# Side chains at the interface of a SarZ minibinder

The target is the HTH-type transcriptional regulator SarZ from Gammaproteobacteria.

Target sequence: MNKNLELPTQEESNSPQLLLKNQVCFSLYSASNAMIRAYRPLLNELDLTYSQYLAMMVIWERNGINVKELGQELHLDSGTLTPLLKRLEVKEIITRQRSTQDERIRQVFLTNKGSELKKQALSVPNAIFCKSQLEIEELLLLKATCEKLLNNLQE

Starting minibinder, 93 residues: GFRGMIEFIRRNVRNLRRELRRLAREGYTEDQLEFIEALALLLMQRIERDLEEIARNPGGPNAGQHAREYTELYRQLQEIHAVIRAMLARVRQ

Backbone model:
């Protein structure tokens, strides 16, 4: 009895370009998820999800920002942004109003509750930065590389 | 504990100085300086919180030594922040 067939070569079975451990996208995805999990206990004290927290950081800086600009700052389309803002409004930390100059424009304003929440949030970036244990040089490179990747993949 | 955080901050103070020297030599953008400023401010903020905690528990082990070390690091970060502000002023002209 001849056995003429061979098992597939390691190259066919393994394909290094398709191994998960070799994927930069998985490293980025995994690191992002870990970071979001690390934020969770801190943000629970503020009654915010991670995406809500990101939105609030923009709103705290630019009270009255129009919804279109807010979406641009967050890299979010309206399908994602509108429910997020509705949740924040239900929590009474923002209001959404039509512009008095152009009623087609919606603007986002802080309530008193929303403004006070900023003070409590000041400790959040500190806790995550210290927990990361990354060197300053690593943080600068990471930020620059992520922004370059984002810019290259947009359009 | 305080000892671990003090060593983390001390390392980052050293690294901030090194990075600022590199940027001054090689060139920098406003965005780079603003990011570095944010990191320096975060370290100062952590020192303020830890000093407040030490003040609430002054009999803790090594409280005086930790307070002195944090205070020294805070002064170094103030000097670093002043350098960053000067560099920001130049790039914004």

All structures and binding outcomes here are computed predictions, with nothing measured.

## Helix 1 and the neighbouring helices

The first variant, E19N in binder helix 1, is predicted to bind neither more tightly nor more loosely than the starting design. The substitution trades a negative charge for a neutral amide, but neither design can be placed reliably on the target, so there are no contacts to compare. The start remains the incumbent, the best design so far and the parent of the next variant.

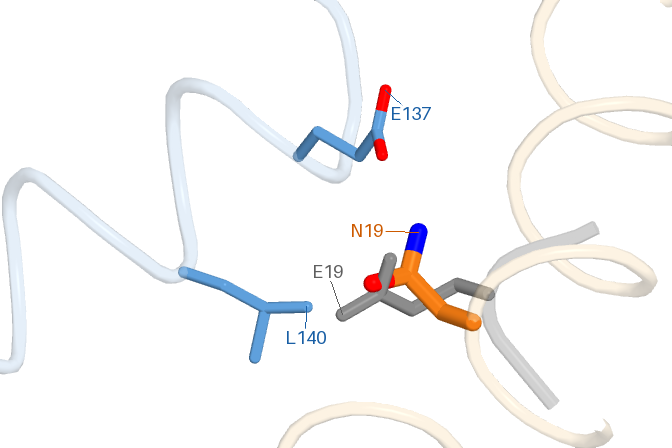
Binder substitution E19N with target E137 and L140, showing the old side chain in gray, the new one in orange and target residues in blue. Only one of the repeated predictions is pictured each time, with dashes for its possible hydrogen bonds; the discussion ignores those that don't recur across predictions.

Against the incumbent, N15M in helix 1 together with I36L in helix 2 is expected to lose on binding. A polar amide becomes a longer, nonpolar chain, and an isoleucine becomes its differently branched isomer. With no trustworthy pose before or after, the loss cannot be traced to a contact or to either substitution. Both are dropped.

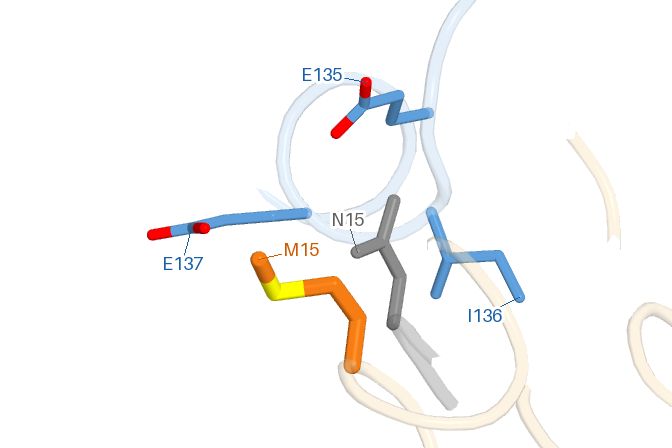
Binder substitution N15M with target E135, I136 and E137.

Pairing L16K in helix 1 with L39A in helix 2 would, on this prediction, make binding weaker. Losing two leucines removes hydrophobic surface that could serve either the fold or the interface, but the binder's placement is still too uncertain to say which. The incumbent stays.

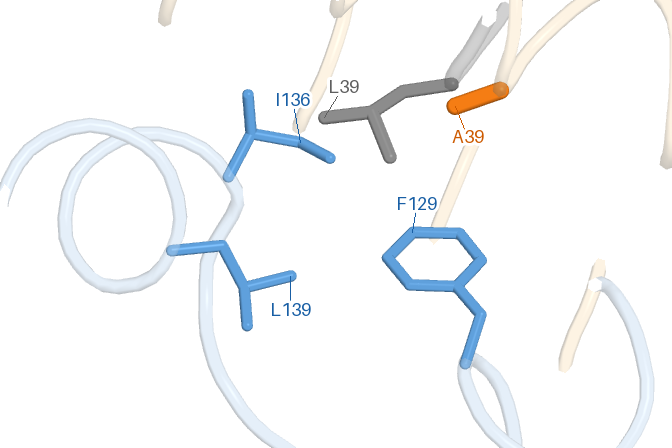
Binder substitution L39A with target F129, I136 and L139.

M5V, early in helix 1, leaves the binder about as tight as the incumbent in the prediction. A flexible nonpolar side chain gives way to a short, branched one, again without a dependable pose to interpret. M5 is retained.

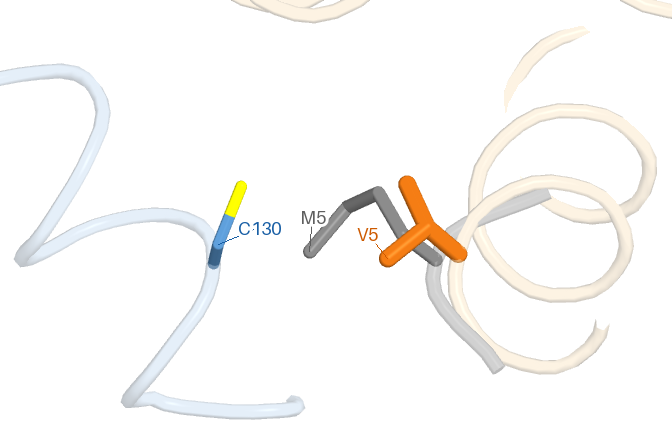
Binder substitution M5V with target C130.

Q78E, in helix 3, likely ties with the incumbent on predicted binding. The contacts of Q78 cannot be assigned, and E78 makes no consistent contact with the target, which may be why the added charge matters little. It is not kept.

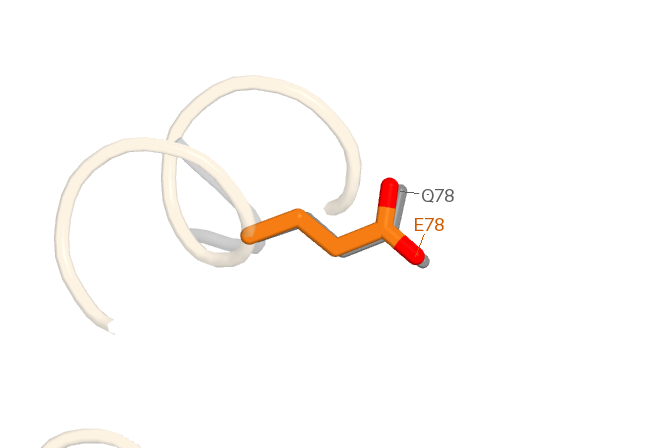
Binder substitution Q78E, with no target residue near enough to be drawn.

## Helix 1 opposite target E135 and E137

On this prediction, E19V would make binding much stronger. Where the design with E19 has no reliable placement, V19 rests against target E137. Relief of repulsion between two glutamates is a tempting explanation, but E19N also removes the charge and only ties. The likelier inference is that valine's compact, nonpolar surface matters too, perhaps by fitting against the carbon portion of the target glutamate. This variant becomes the incumbent.

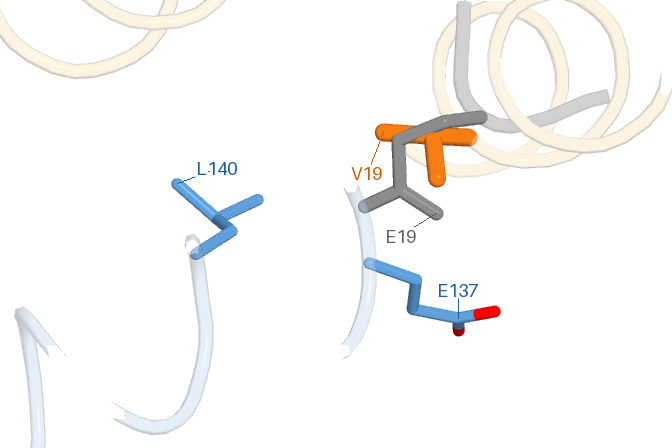
Binder substitution E19V with target E137 and L140.

N15S, one helical turn away, is predicted to give a tighter binder than the incumbent. N15 lies against target E135 and E137, and hydrogen bonds to E137 and to the backbone of target I136 and E137. S15 keeps just the E135 contact and the bond to the E137 backbone. Elsewhere, however, binder N12 gains contact with target E135, and binder I36 with target I136 and L140.

The smaller side chain may let both helices settle more closely, so a residue can give up hydrogen bonds and still improve the interface. N15S is carried forward with E19V.

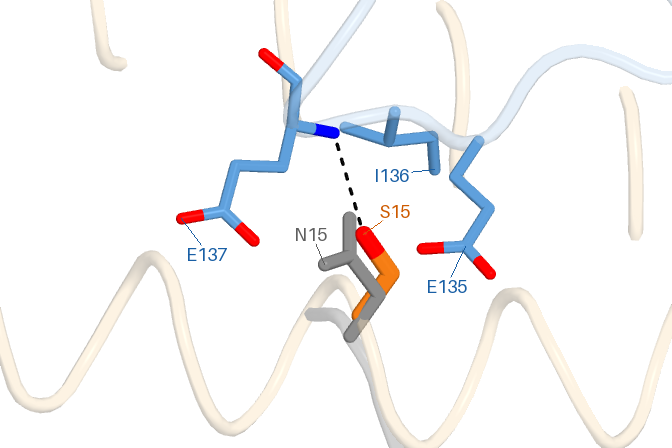
Binder substitution N15S with target E135, I136 and E137.

Against this incumbent, R18E in helix 1 loses on modelled binding. R18 forms salt bridges with target E135 and E137, whereas E18 puts a negative charge beside E137. Binder I36 also loses its contact with target I136. Turning attraction into repulsion at this acidic patch plausibly explains the result, and R18 stays.

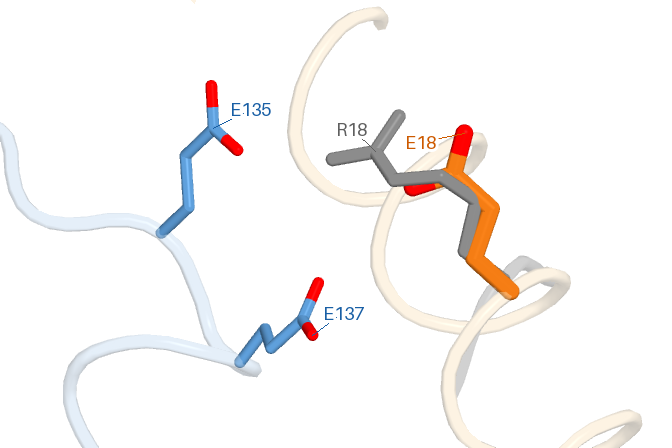
Binder substitution R18E with target E135 and E137.

## Helices 1 and 2 around target I136 and L140

R11W in helix 1 combined with F35E in helix 2 is predicted to make binding far weaker. R11 lies against target E135 and forms a salt bridge with it, while W11 touches target L134 and E135 and offers a hydrogen bond in place of the bridge. F35 covers target L139, L140 and K143. E35 still touches the latter two and gains a salt bridge to K143, but loses L139.

Binder I36 also comes away from target I136 and L140, and binder L39 from target L139, although binder R18 and V19 add packing against target E137 and L140, respectively. A carboxylate probably suits this leucine-rich surface poorly, but either substitution could contribute to the loss. Neither is kept.

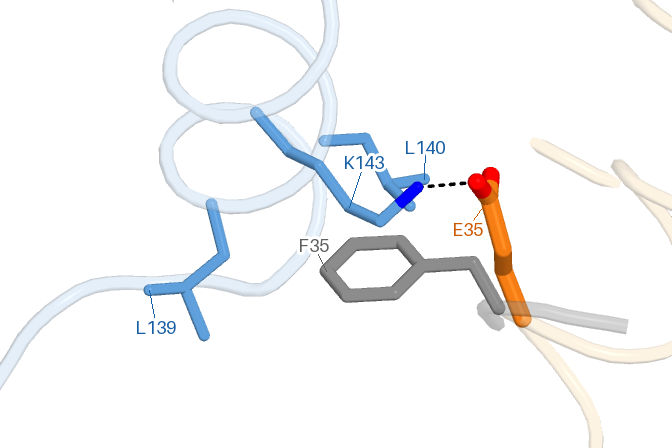
Binder substitution F35E with target L139, L140 and K143.

L16F in helix 1 with Q32Y in helix 2 is expected to give a looser binder than the incumbent. Each position keeps its partner, target I136 for position 16 and target L140 for position 32. Binder V19 gains contact with target L140, but binder S15 loses its packing against target E135, as does binder I36 against target I136. One or both rings may be propping the surfaces apart, and the pair is dropped.

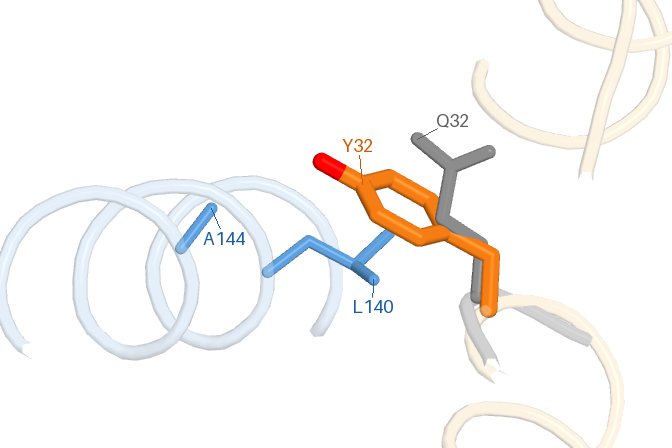
Binder substitution Q32Y with target L140 and A144.

N12Q, in helix 1, ties with the incumbent on computed binding. N12 hydrogen bonds to the backbone of target L134 and I136 and sits against target E135 and I136. Glutamine, one carbon longer, preserves all of this and also reaches target F129. Either amide appears able to do the job, and N12 remains.

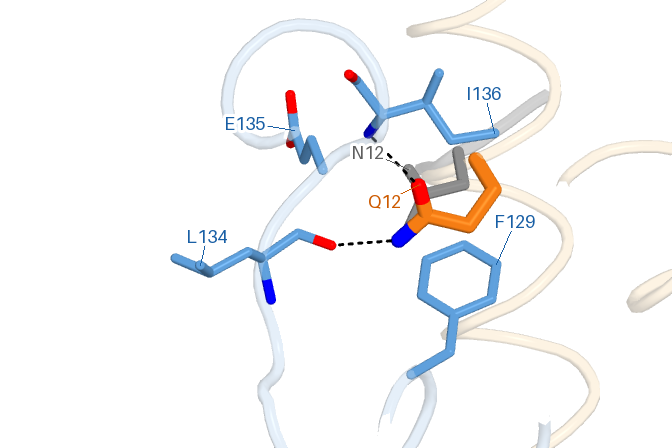
Binder substitution N12Q with target F129, L134, E135 and I136.

On this prediction, F35V would make binding weaker. Valine still meets target L140 and K143 but no longer reaches target L139. Binder S15, I36 and L39 lose packing against target E135, I136 and L139, respectively, while binder V19 gains target L140. This single substitution suggests that being hydrophobic is not enough at position 35, and that the reach of the ring matters. F35 stays.

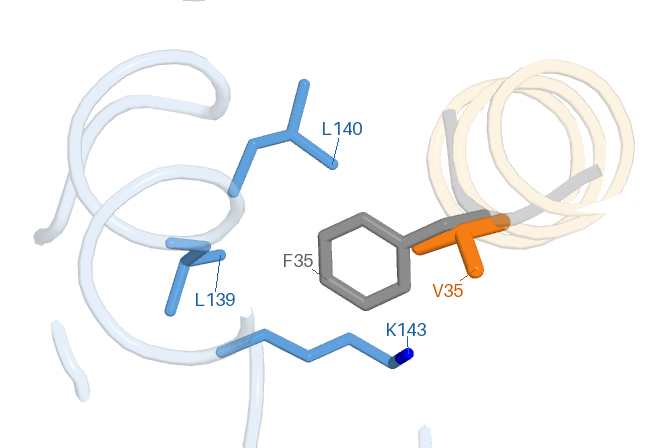
Binder substitution F35V with target L139, L140 and K143.

L16A in helix 1 with A40V in helix 2 is predicted to make the binder tighter than the incumbent. L16 presses against target I136, which A16 only grazes. A40 has no lasting target contact, and V40 just brushes that same isoleucine. Meanwhile binder N12 gains target F129, and binder I36 loses target L140.

Moving bulk from one helix to the other may improve the fit around target I136, but the contacts do not clearly explain the gain, and neither substitution is tested alone. Both join E19V and N15S in the incumbent.

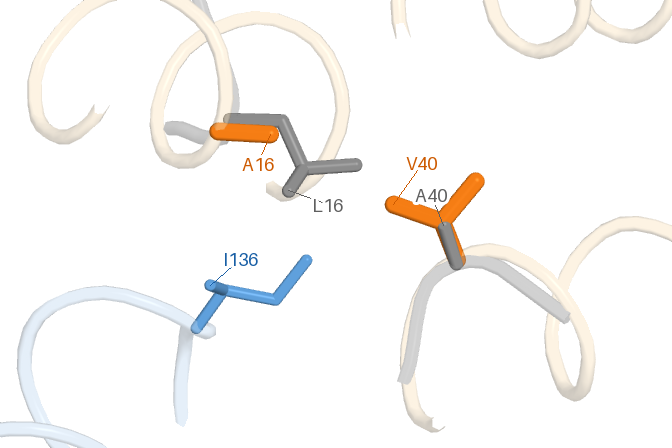
Binder substitutions L16A and A40V with target I136.

## The surface from target N126 to K143

Against the new incumbent, N12Q with R49E in helix 2 is expected to tie on binding. Q12 keeps the contacts of N12 with target F129, E135 and I136, including the hydrogen bond to the I136 backbone, and adds one to the backbone of target L134. R49 only skims target N126, and E49 has no persistent contact, suggesting a peripheral position. Neither substitution is adopted.

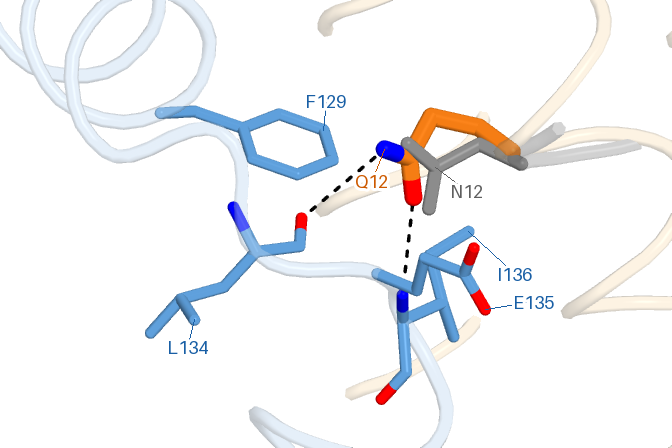
Binder substitution N12Q with target F129, L134, E135 and I136.

L43Y, in helix 2, would weaken binding as modelled. L43 rests on target F129, whereas Y43 meets target I136 instead, and binder N12 loses F129 as well. The larger ring with its polar hydroxyl seems to disturb the packing around this target phenylalanine. L43 is retained.

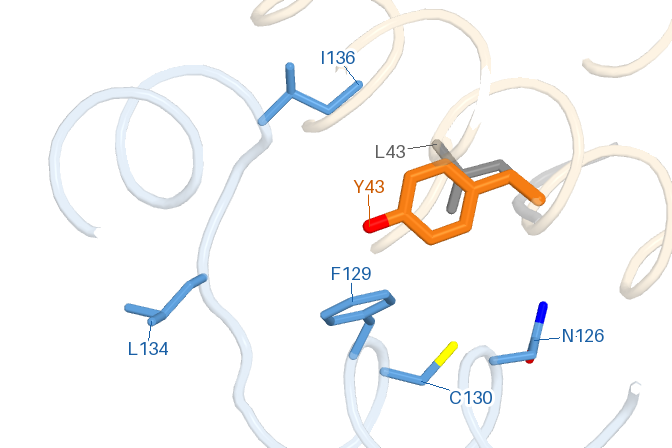
Binder substitution L43Y with target N126, F129, C130, L134 and I136.

F35Y is predicted to leave the binder neither tighter nor looser than the incumbent. Tyrosine covers target L139, L140 and K143 just as phenylalanine does, although binder N12 slips off target F129. Read alongside F35V, this suggests that the aromatic ring is the useful feature and the hydroxyl adds little. The incumbent keeps F35.

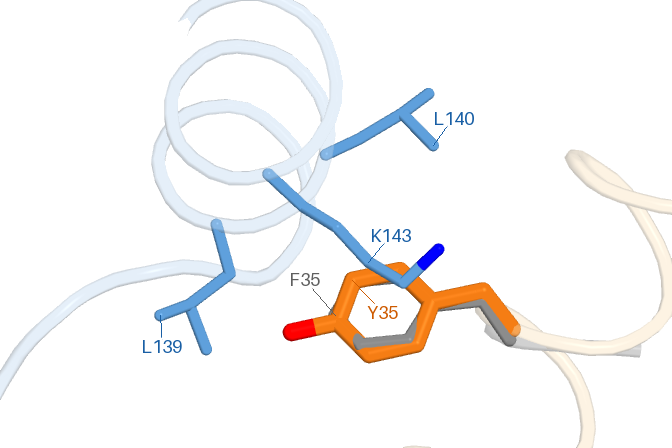
Binder substitution F35Y with target L139, L140 and K143.

Against the incumbent, F8D in helix 1 with L39I in helix 2 loses heavily on predicted binding. F8 lies across target F129, C130 and Q133, while D8 makes only glancing contact with Q133. L39 spans target F129, I136 and L139, but I39 misses L139. Binder L42 also loses target F129.

Replacing an aromatic ring with a short, charged group is the more drastic chemistry, yet the altered branching at position 39 costs packing too, and their shares cannot be separated. Both are dropped.

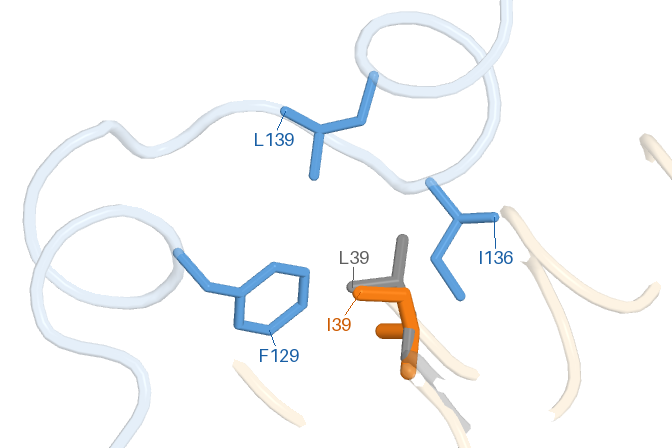
Binder substitution L39I with target F129, I136 and L139.

N12Q alone, now in the incumbent carrying L16A and A40V, would make no real difference to predicted binding. Both amides touch target F129, E135 and I136 and hydrogen bond to the I136 backbone. Glutamine's added bond to the backbone of target L134 brings no evident benefit, perhaps because a longer side chain costs more to hold in place. N12 stays.

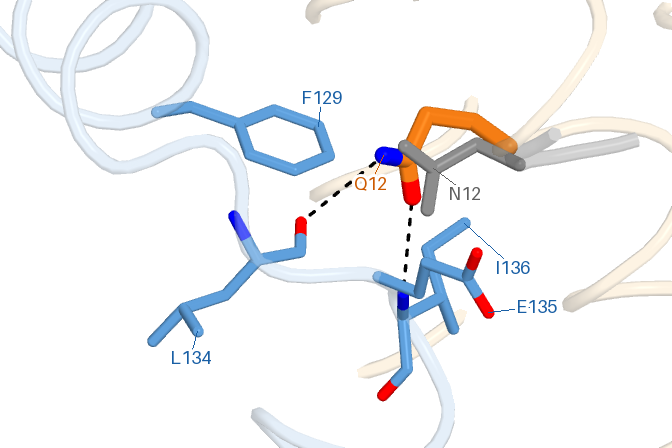
Binder substitution N12Q with target F129, L134, E135 and I136.

## The whole interface

The best design of the series carries N15S, L16A, E19V and A40V. It is predicted to bind far better than the start, and its interface is modelled with confidence.

Final sequence: GFRGMIEFIRRNVRSARRVLRRLAREGYTEDQLEFIEALVLLLMQRIERDLEEIARNPGGPNAGQHAREYTELYRQLQEIHAVIRAMLARVRQ

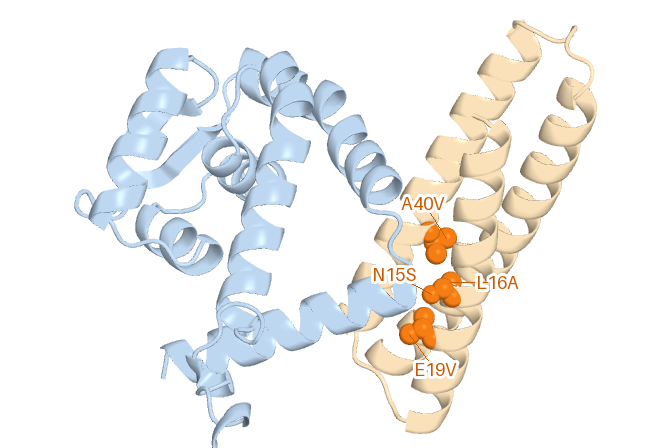
The final complex, with the target in pale blue, the binder in pale orange and side chains that differ from the start as orange spheres.

The predictions favor a binder that lays helices 1 and 2 over the target's P125 to K143 stretch. Facing the acidic target residues E135 and E137, they favor a positive R18, a small hydrogen-bonding S15 and a compact, nonpolar V19. Position 12 can use either asparagine or glutamine to bond to the target backbone. In the final model, binder R22 adds a salt bridge to target E137 and binder R11 a hydrogen bond to target Q133, though no variant isolates either.

On the hydrophobic surface, the predictions favor an aromatic ring at binder position 35 over target L139, L140 and K143, and leucine over tyrosine at position 43 against target F129. Binder F8, L39 and L42 also surround that phenylalanine, and binder I36 meets target I136. The support for keeping F8 and L39, and for the small A16 and V40 beside target I136, comes only from paired substitutions.

The predictions argue against a negative charge at position 18 and a short side chain at 35. With less certainty, because the changes come in pairs, they also disfavor acidic residues at 8 or 35 and bulky ones at 15 or 16. Across this site, an extra hydrogen bond or salt bridge appears to matter less than side chains that let both helices sit closely on the target.